Nanobody variants against the phosphocarrier protein HPr

The target is the phosphocarrier protein HPr (PTS family porter) from Fusobacterium.

Target sequence: MKSVKVHIKNKKGLHARPSSLFVQLVTKYDSDISVKSEDETVNGKSIMGLMLLAAEEGRELELIADGPDEDAMLKELVDLIEVKKFNEE

Starting nanobody, numbered sequentially along the chain: QVQLVETGGGLVQPGGSLRLSCTASGFTFSSYPMNWVRQAPGKGLEWLSGITGDGSKIYYVDSVKGRFTISRDNAKNTLYLQMNSLQPDDTAVYFCARDNFKLVVSSSGIDYWGQGTQVTVSS

Co-folded model of the target and the binder:
């Protein structure tokens, strides 16, 4: 089990497109993934869960991974979220 | 036993409309978000739309926004997808899917799937 904290960088936040990209990424891995925002924790493989967090630009998320490939999954997630900004402005 | 059964698929011409239905049983339908997902021939799964258990929040992928409408009737344990302005690229098997958004110990975000219903858009 490993966790990292990231911040939403794209202007529209965690709407349908970013949530779909997130789930597409994590579905390639065998590890479980949970996403925590403030007091809410959701299944990171659920698009509906991610959107219900209503995470806006600047929101801190805690990514909690547990599995055989957790390090690789988290590294790619950090890149998607903070570097690529879900491939949007 | 959780069961999801899709109906309403078929052959339709470009520009046409179809309404898909998904009947749920074996669980408290109103307590779960529901999704529509499709798989085109030789391609991966594409999430299309989701709706919260009480119907208060609805989401769409951009490619179907304005053409597709998700709804649910909790008294009938039924999920719907109204599809308008259908094009050949909409040809796929369409699945009804229960969302597992709060189970942090699950390896899948969708825990139960229907058998799917074929939608074919062709001249």
């Amino acid at each position: 089990m490993k966790s990292v904290k990231v911040h939403i960088k794209n202007k529209k936040g965690l709407h349908a497109r970013p949530s779909s990209l997130f789930v597409q990424l994590v579905t390639k891995y065998d590890s479980d993934i949970s996403v925590k925002s403030e007091d809410e924790t959701v299944n990171g493989k659920s698009i509906m869960g991610l959107m219900l967090l209503a995470a806006e630009e600047g929101r801190e998320l805690e990514l909690i991974a547990d599995g055989p490939d957790e390090d690789a999954m988290l590294k790619e997630l950090v890149d998607l979220i903070e570097v690529k900004k879900f491939n949007e402005e | 036993q959780v069961q999801l059964v899709e109906t309403g698929g078929g052959l339709v011409q470009p520009g046409g409309s179809l309404r898909l239905s998904c009947t749920a049983s074996g669980f408290t339908f109103s307590s779960y978000p529901m999704n529509w997902v499709r798989q085109a021939p030789g391609k991966g799964l594409e999430w299309l739309s989701g709706i919260t258990g009480d119907g208060s929040k609805i989401y769409y992928v951009d490619s179907v926004k304005g053409r597709f409408t998700i709804s649910r009737d909790n008294a009938k344990n039924t999920l719907y997808l109204q599809m308008n302005s259908l094009q050949p690229d909409d040809t796929a098997v369409y699945f009804c899917a229960r969302d597992n958004f709060k189970l942090v110990v699950s390896s899948s975000g969708i825990d139960y799937w229907g058998q799917g219903t074929q939608v074919t858009v062709s001249s």

All structures and binding effects described here, however reasonable they look, are computed and have not been measured.

1. The first candidate has glutamate in place of Asp99, a CDR3 residue that hydrogen-bonds to the target's Ser46 and rests against its Met48. It underperforms the starting design in silico. No reliable pose emerges, so the new contacts are unknown. Since the charge is unchanged, the extra methylene group probably carries the carboxylate beyond its best position.

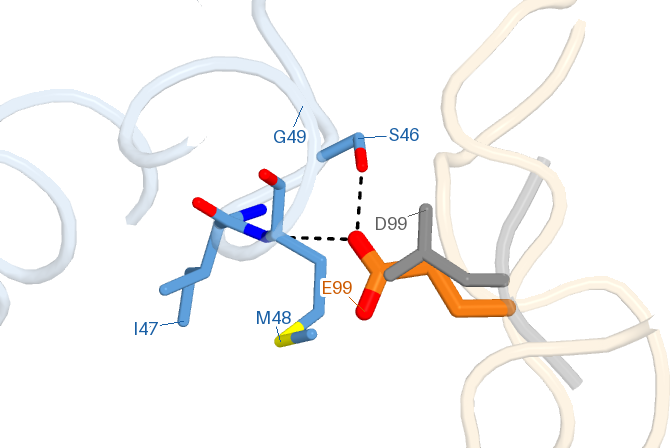
Glutamate (orange) in place of the binder's Asp99 (gray), with target residues Ser46, Ile47, Met48 and Gly49 in blue. Throughout, dashed lines are the polar contacts of just the one model drawn; a bond that most other predictions lack is treated as absent in the text.

2. Leucine goes in place of Gly109 in CDR3, which only grazes the target's Asn43, Lys45 and Ser46. In silico, this candidate underperforms the start by a wide margin. The complex cannot be modelled with confidence. Glycine fits tight spaces and allows unusual backbone angles, and leucine may sacrifice either advantage.

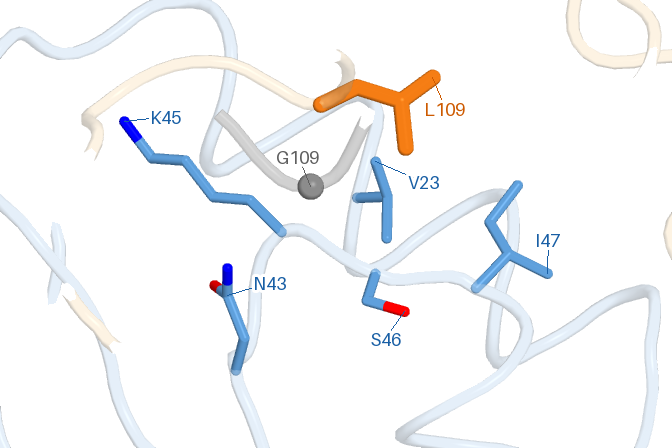
Leucine in place of Gly109, shown with target residues including Asn43, Lys45 and Ser46.

3. Ser107 in CDR3 makes a backbone hydrogen bond to the target's Lys45. With alanine in place of Ser107, the candidate performs about as well as the start in silico, and the mutation is not kept. Alanine makes the same bond, which suggests that the serine hydroxyl contributes little.

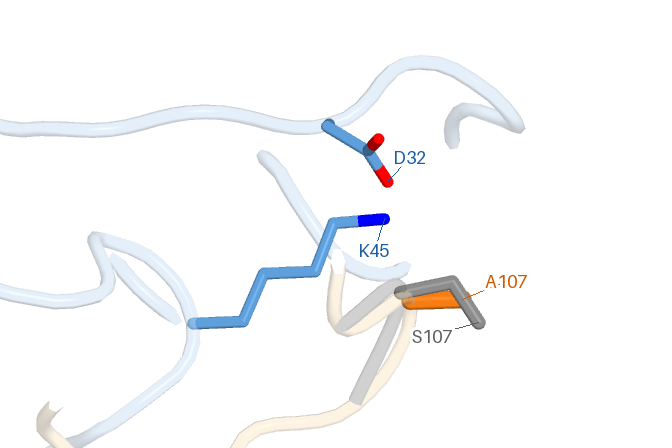
Alanine in place of Ser107, with the target's Asp32 and Lys45.

4. In CDR2, isoleucine is put in place of Tyr59, whose ring lies against the target's helical residues Met48 and Met51. The candidate greatly underperforms the start in silico, and its placement on the target is uncertain. Methionine side chains associate well with aromatic faces, and a shorter, branched side chain probably cannot supply that surface, hydrophobic though it is.

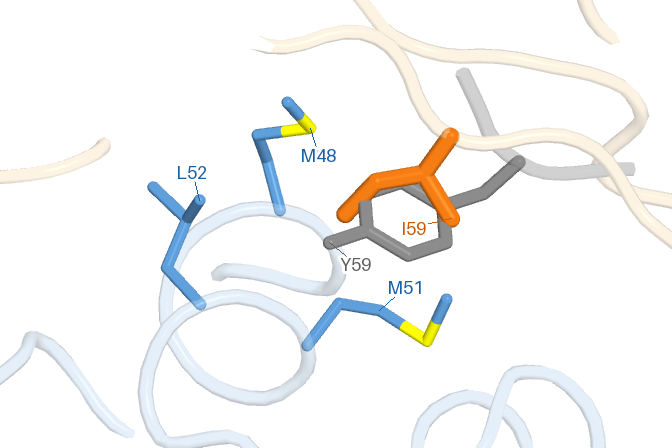
Isoleucine in place of Tyr59, with the target's Met48, Met51 and Leu52.

5. This candidate carries glutamate in place of Gly109, at the edge of contact with the target's Asn43, Lys45 and Ser46. It underperforms the start in silico and yields no dependable structure. The loss is smaller than with leucine, perhaps because the nearby target lysine partly compensates an acid, but both results suggest that a sizeable side chain is unwelcome here.

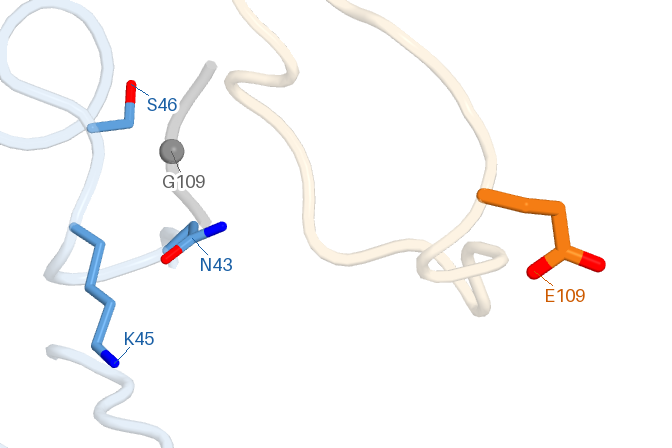
Glutamate in place of Gly109, laid onto the earlier design's pose, with the target's Asn43, Lys45 and Ser46.

6. Histidine in place of Tyr59 changes the ring that meets the target's Met48 and Met51. The result underperforms the start in silico, though less severely than the isoleucine candidate. With no trustworthy pose, the reason is a conjecture: a flat ring may retain part of the packing, while histidine is too small and polar to retain it all.

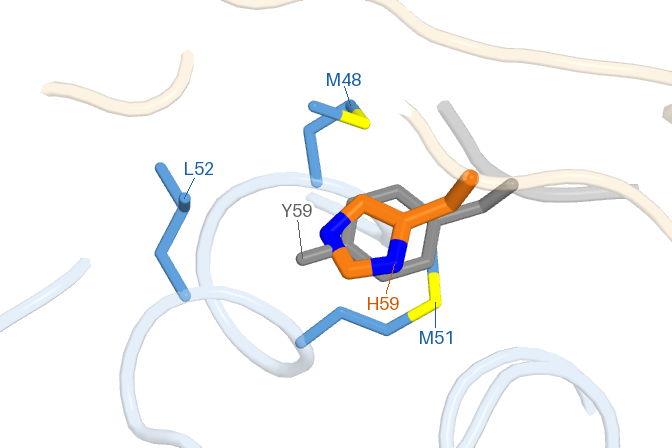
Histidine in place of Tyr59, with the target's Met48, Met51 and Leu52.

7. The next mutation is serine in place of Asp99, the binder's partner for target residues Ser46 and Met48. In silico it underperforms the start heavily, leaving no well-defined binding arrangement. Serine can form hydrogen bonds, but it is shorter and uncharged, and probably a poor substitute for a carboxylate as an acceptor.

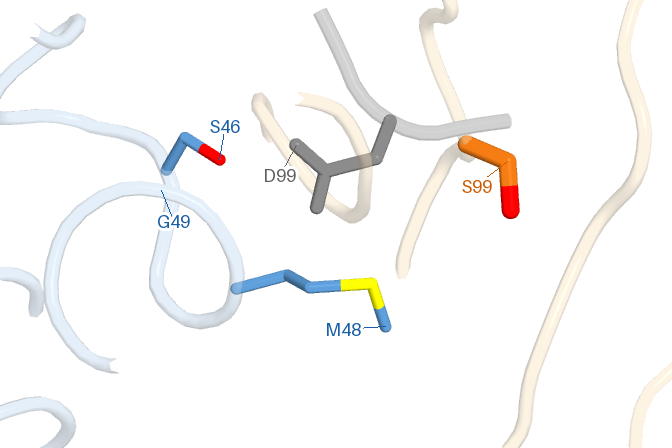
Serine in place of Asp99, with the target's Ser46, Met48 and Gly49.

8. Tyrosine is tried in place of Lys57, a CDR2 residue that just reaches the target's Leu52. The candidate is level with the start in silico, so lysine stays. The new ring does settle against that leucine, but an added contact at the rim of the interface may be too exposed to count for much.

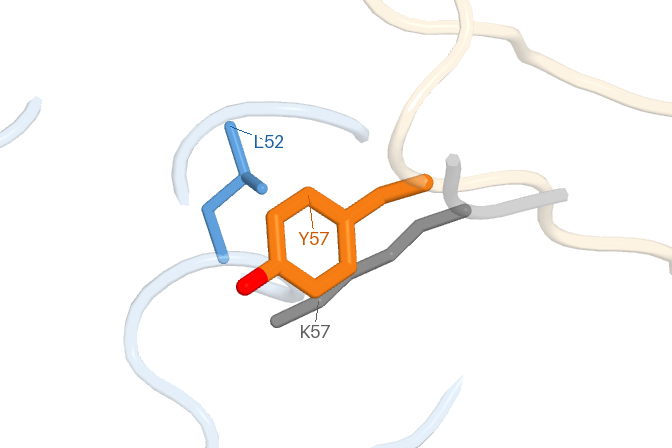
Tyrosine in place of Lys57, with the target's Leu52.

9. With glutamine in place of Asp99, a longer, neutral amide replaces the acid that bonds to the target's Ser46 and touches its Met48. This candidate underperforms the start badly in silico, and its contacts cannot be assigned. Glutamine is about the size of glutamate yet fares worse, which suggests that charge matters here as well as length.

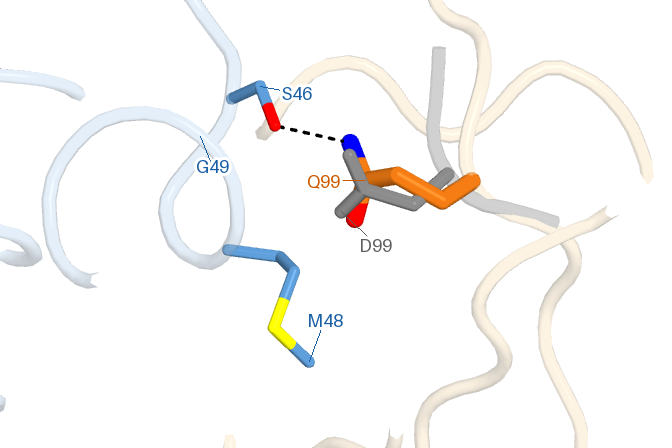
Glutamine in place of Asp99, with the target's Ser46, Met48 and Gly49.

10. Lysine goes in place of Val105, a CDR3 residue in only marginal contact with the target's Asp32. The candidate outperforms the start in silico and becomes the best design so far. Lys105 forms a salt bridge with Asp66 on a target strand, and the binder's Gly109 gains a backbone-to-backbone hydrogen bond with the target's Lys45. A long, positive side chain probably suits this acidic patch better than a short hydrocarbon.

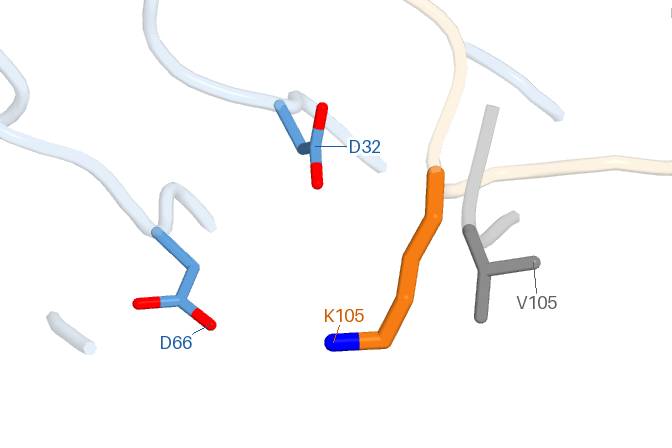
Lysine in place of Val105, with the target's Asp32 and Asp66.

11. With Lys105 retained, leucine is put in place of Val104, which sits against Ser34 on a target strand. In silico this outperforms the best design so far, and the mutation is carried forward. Leu104 lies along the target's Thr41, Val42 and Asn43. The binder's Ser106 gains a backbone hydrogen bond to that asparagine, while Gly109 loses its bond to the target's Lys45. Leucine's greater reach likely lets it cover more of the strand surface.

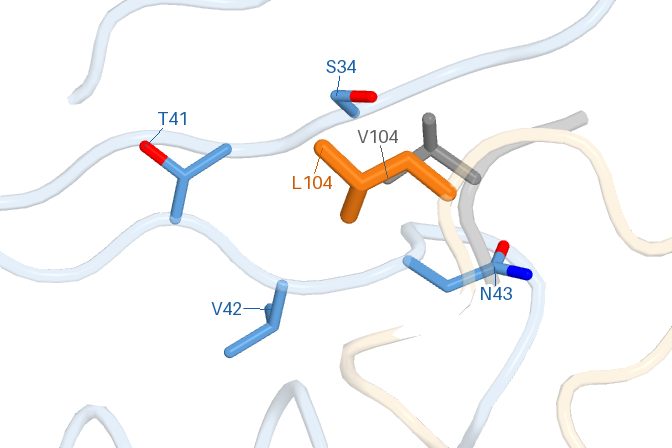
Leucine in place of Val104, with the target's Ser34, Thr41, Val42 and Asn43.

12. Alanine in place of Leu104 shortens the side chain that covers the target's Thr41, Val42 and Asn43. The candidate underperforms the best design so far in silico. Ala104 makes no lasting contact, and the binder's Phe101 and Ser106 lose their contacts with the target's Val42 and Asn43, respectively. The binder's Pro33 now meets the target's Met48, and Asn100 bonds to the target's Asn43, but these gains apparently do not repay the lost packing.

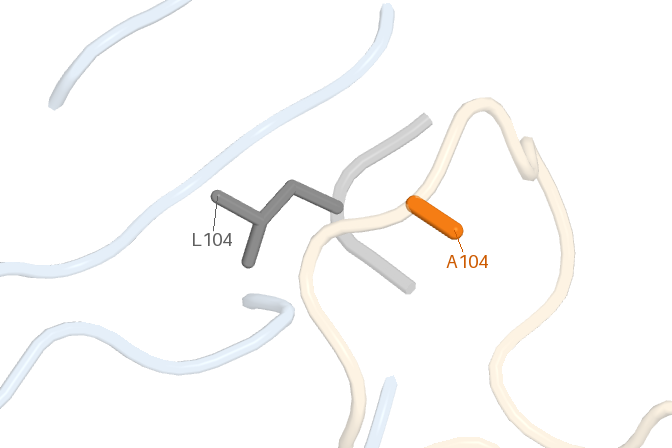
Alanine in place of Leu104, with the old binder laid onto the new pose and no target residue near enough to be drawn.

13. This candidate has lysine in place of Ser107, which by now only brushes the target's Lys45. It outperforms the best design so far in silico, so Lys107 joins Leu104 and Lys105. The new side chain makes only glancing contact with the target's loop residues Asp30 and Lys45, while the binder's Gly109 regains its backbone bond with the latter. Attraction to the aspartate or a better-seated CDR3 may contribute, but the lysine's own contacts do not explain the gain.

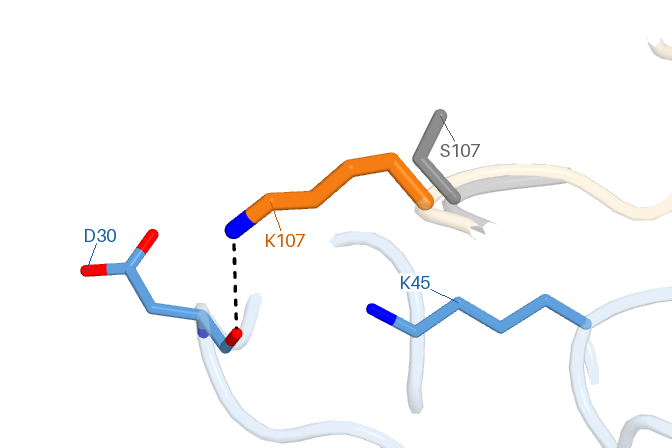
Lysine in place of Ser107, with the target's Asp30 and Lys45.

14. Histidine in place of Leu104 brings a ring to the position that lies along the target's Thr41, Val42 and Asn43. In silico, the candidate underperforms the best design so far by a large margin. His104 merely skims the target's Asp32 and Asn43. As with alanine, the binder's Phe101 leaves the target's Val42, while the binder's Pro33 and Asn100 gain contacts. A rigid, polar ring seems unable to fit the strand as leucine does.

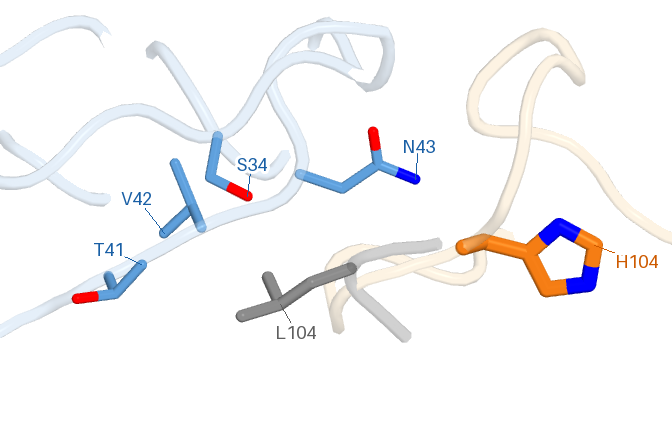
Histidine in place of Leu104, with the target's Ser34, Thr41, Val42 and Asn43.

15. Phe101 in CDR3 nestles against the target's Val42, Gly49 and Leu52, and shares a backbone-to-backbone hydrogen bond with its Asn43. Glutamine in place of Phe101 underperforms the best design so far in silico. The backbone bond survives and the binder's Pro33 picks up the target's Met48, but the ring's packing is gone. The loss probably reflects the value of a large nonpolar group between the target's strand and helix.

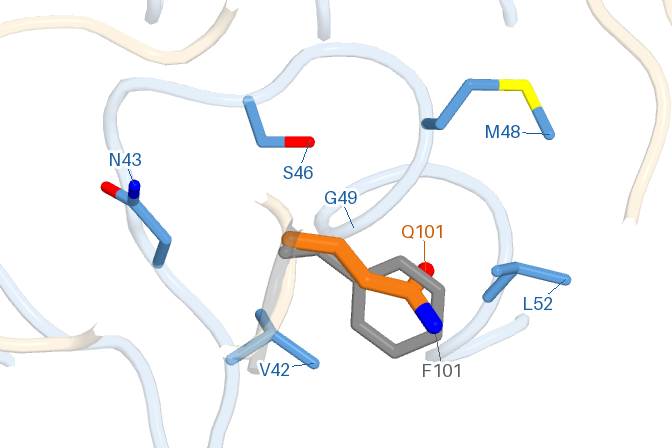
Glutamine in place of Phe101, with target residues including Val42, Asn43, Gly49 and Leu52.

16. Leucine is placed in CDR2 in place of Ile51, which has only faint contact with the target's Met48. The candidate roughly matches the best design so far in silico and is not adopted. Leu51 is just as peripheral, so exchanging one isomer for the other presumably changes little that the target encounters.

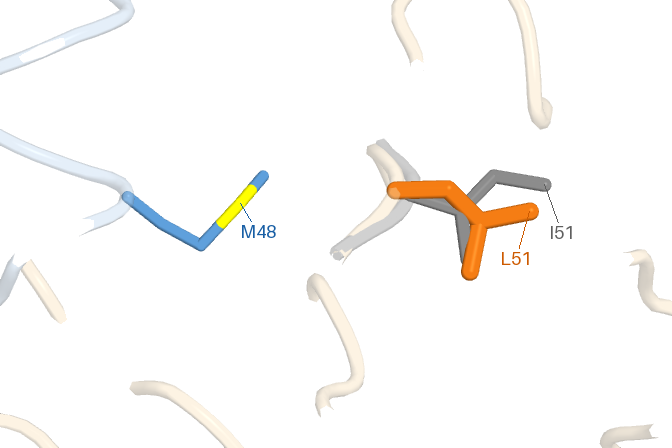
Leucine in place of the binder's Ile51, with the target's Met48.

17. Phenylalanine in place of Tyr59 removes the hydroxyl from a ring that now spans the target's Met48, Met51 and Leu52. In silico the candidate is on a par with the best design so far, and tyrosine stays. Phe59 keeps the same packing, although the binder's Lys105 loses its salt bridge to the target's Asp66. Taken with the isoleucine and histidine results, this points to the six-membered aromatic ring as the useful feature.

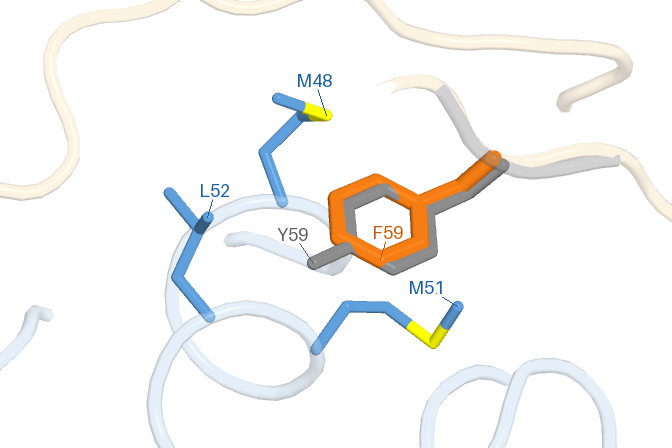
Phenylalanine in place of Tyr59, with the target's Met48, Met51 and Leu52.

18. Threonine goes in place of Asp99, which still bonds to the target's Ser46 and leans on its Met48. The candidate falls far short of the best design so far, underperforming it in silico. Thr99 hardly reaches either residue, and the hydrogen bond is absent. As with serine, a short hydroxyl-bearing side chain appears unable to do the carboxylate's job.

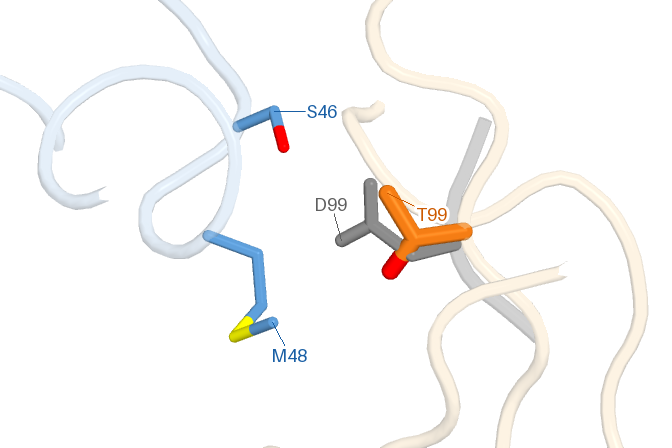
Threonine in place of Asp99, with the target's Ser46 and Met48.

19. Isoleucine in place of Asp99 offers a hydrocarbon to the target's Ser46 and Met48, the acid's usual partners. This candidate greatly underperforms the best design so far in silico, and no convincing pose is found. Any hydrophobic contact with the methionine probably cannot offset the loss of the hydrogen bond to the serine.

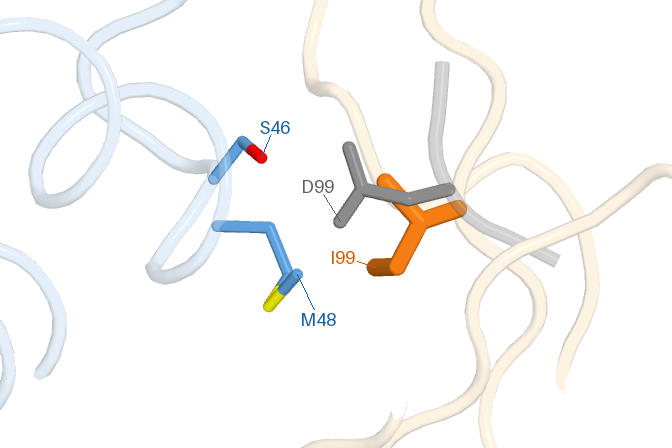
Isoleucine in place of Asp99, with the target's Ser46 and Met48.

The best design overall is candidate 13, with leucine in place of Val104, lysine in place of Val105 and lysine in place of Ser107. It far outperforms the start in silico, and its interface is predicted with moderate confidence.

Final sequence: QVQLVETGGGLVQPGGSLRLSCTASGFTFSSYPMNWVRQAPGKGLEWLSGITGDGSKIYYVDSVKGRFTISRDNAKNTLYLQMNSLQPDDTAVYFCARDNFKLLKSKSGIDYWGQGTQVTVSS

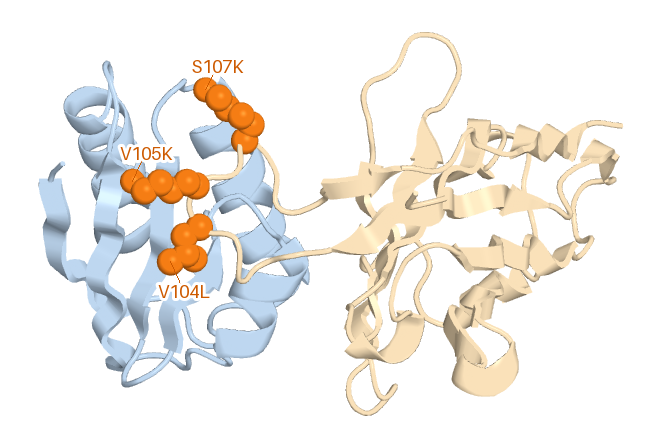
The whole final complex, with the target in pale blue, the binder in pale orange and the side chains that differ from the start as orange spheres.

On the target's helical surface from Ile47 to Leu52, the predictions favor aromatic cover. Binder position 59 takes tyrosine or phenylalanine, and Phe101 links this helix to the neighboring strand. The binder's Trp47 and Thr52 also lie against the helix, though neither is varied. Beside this patch, the target's Ser46 is best served by aspartate at binder position 99, where both length and charge seem to matter.

Along the target's strands and loops, the predictions favor leucine at binder position 104 against target residues Thr41 to Asn43, lysine at 105 facing the target's Asp66, and lysine at 107 near its Asp30. Backbone hydrogen bonds complete the modelled interface, from the binder's Phe101 and Leu103 to the target's Asn43, and from Gly109 to the target's Lys45. The changes they disfavor in the binder are replacing Asp99, putting a sizeable side chain at 109, giving up the six-membered ring at 59 or 101, and making position 104 small or polar.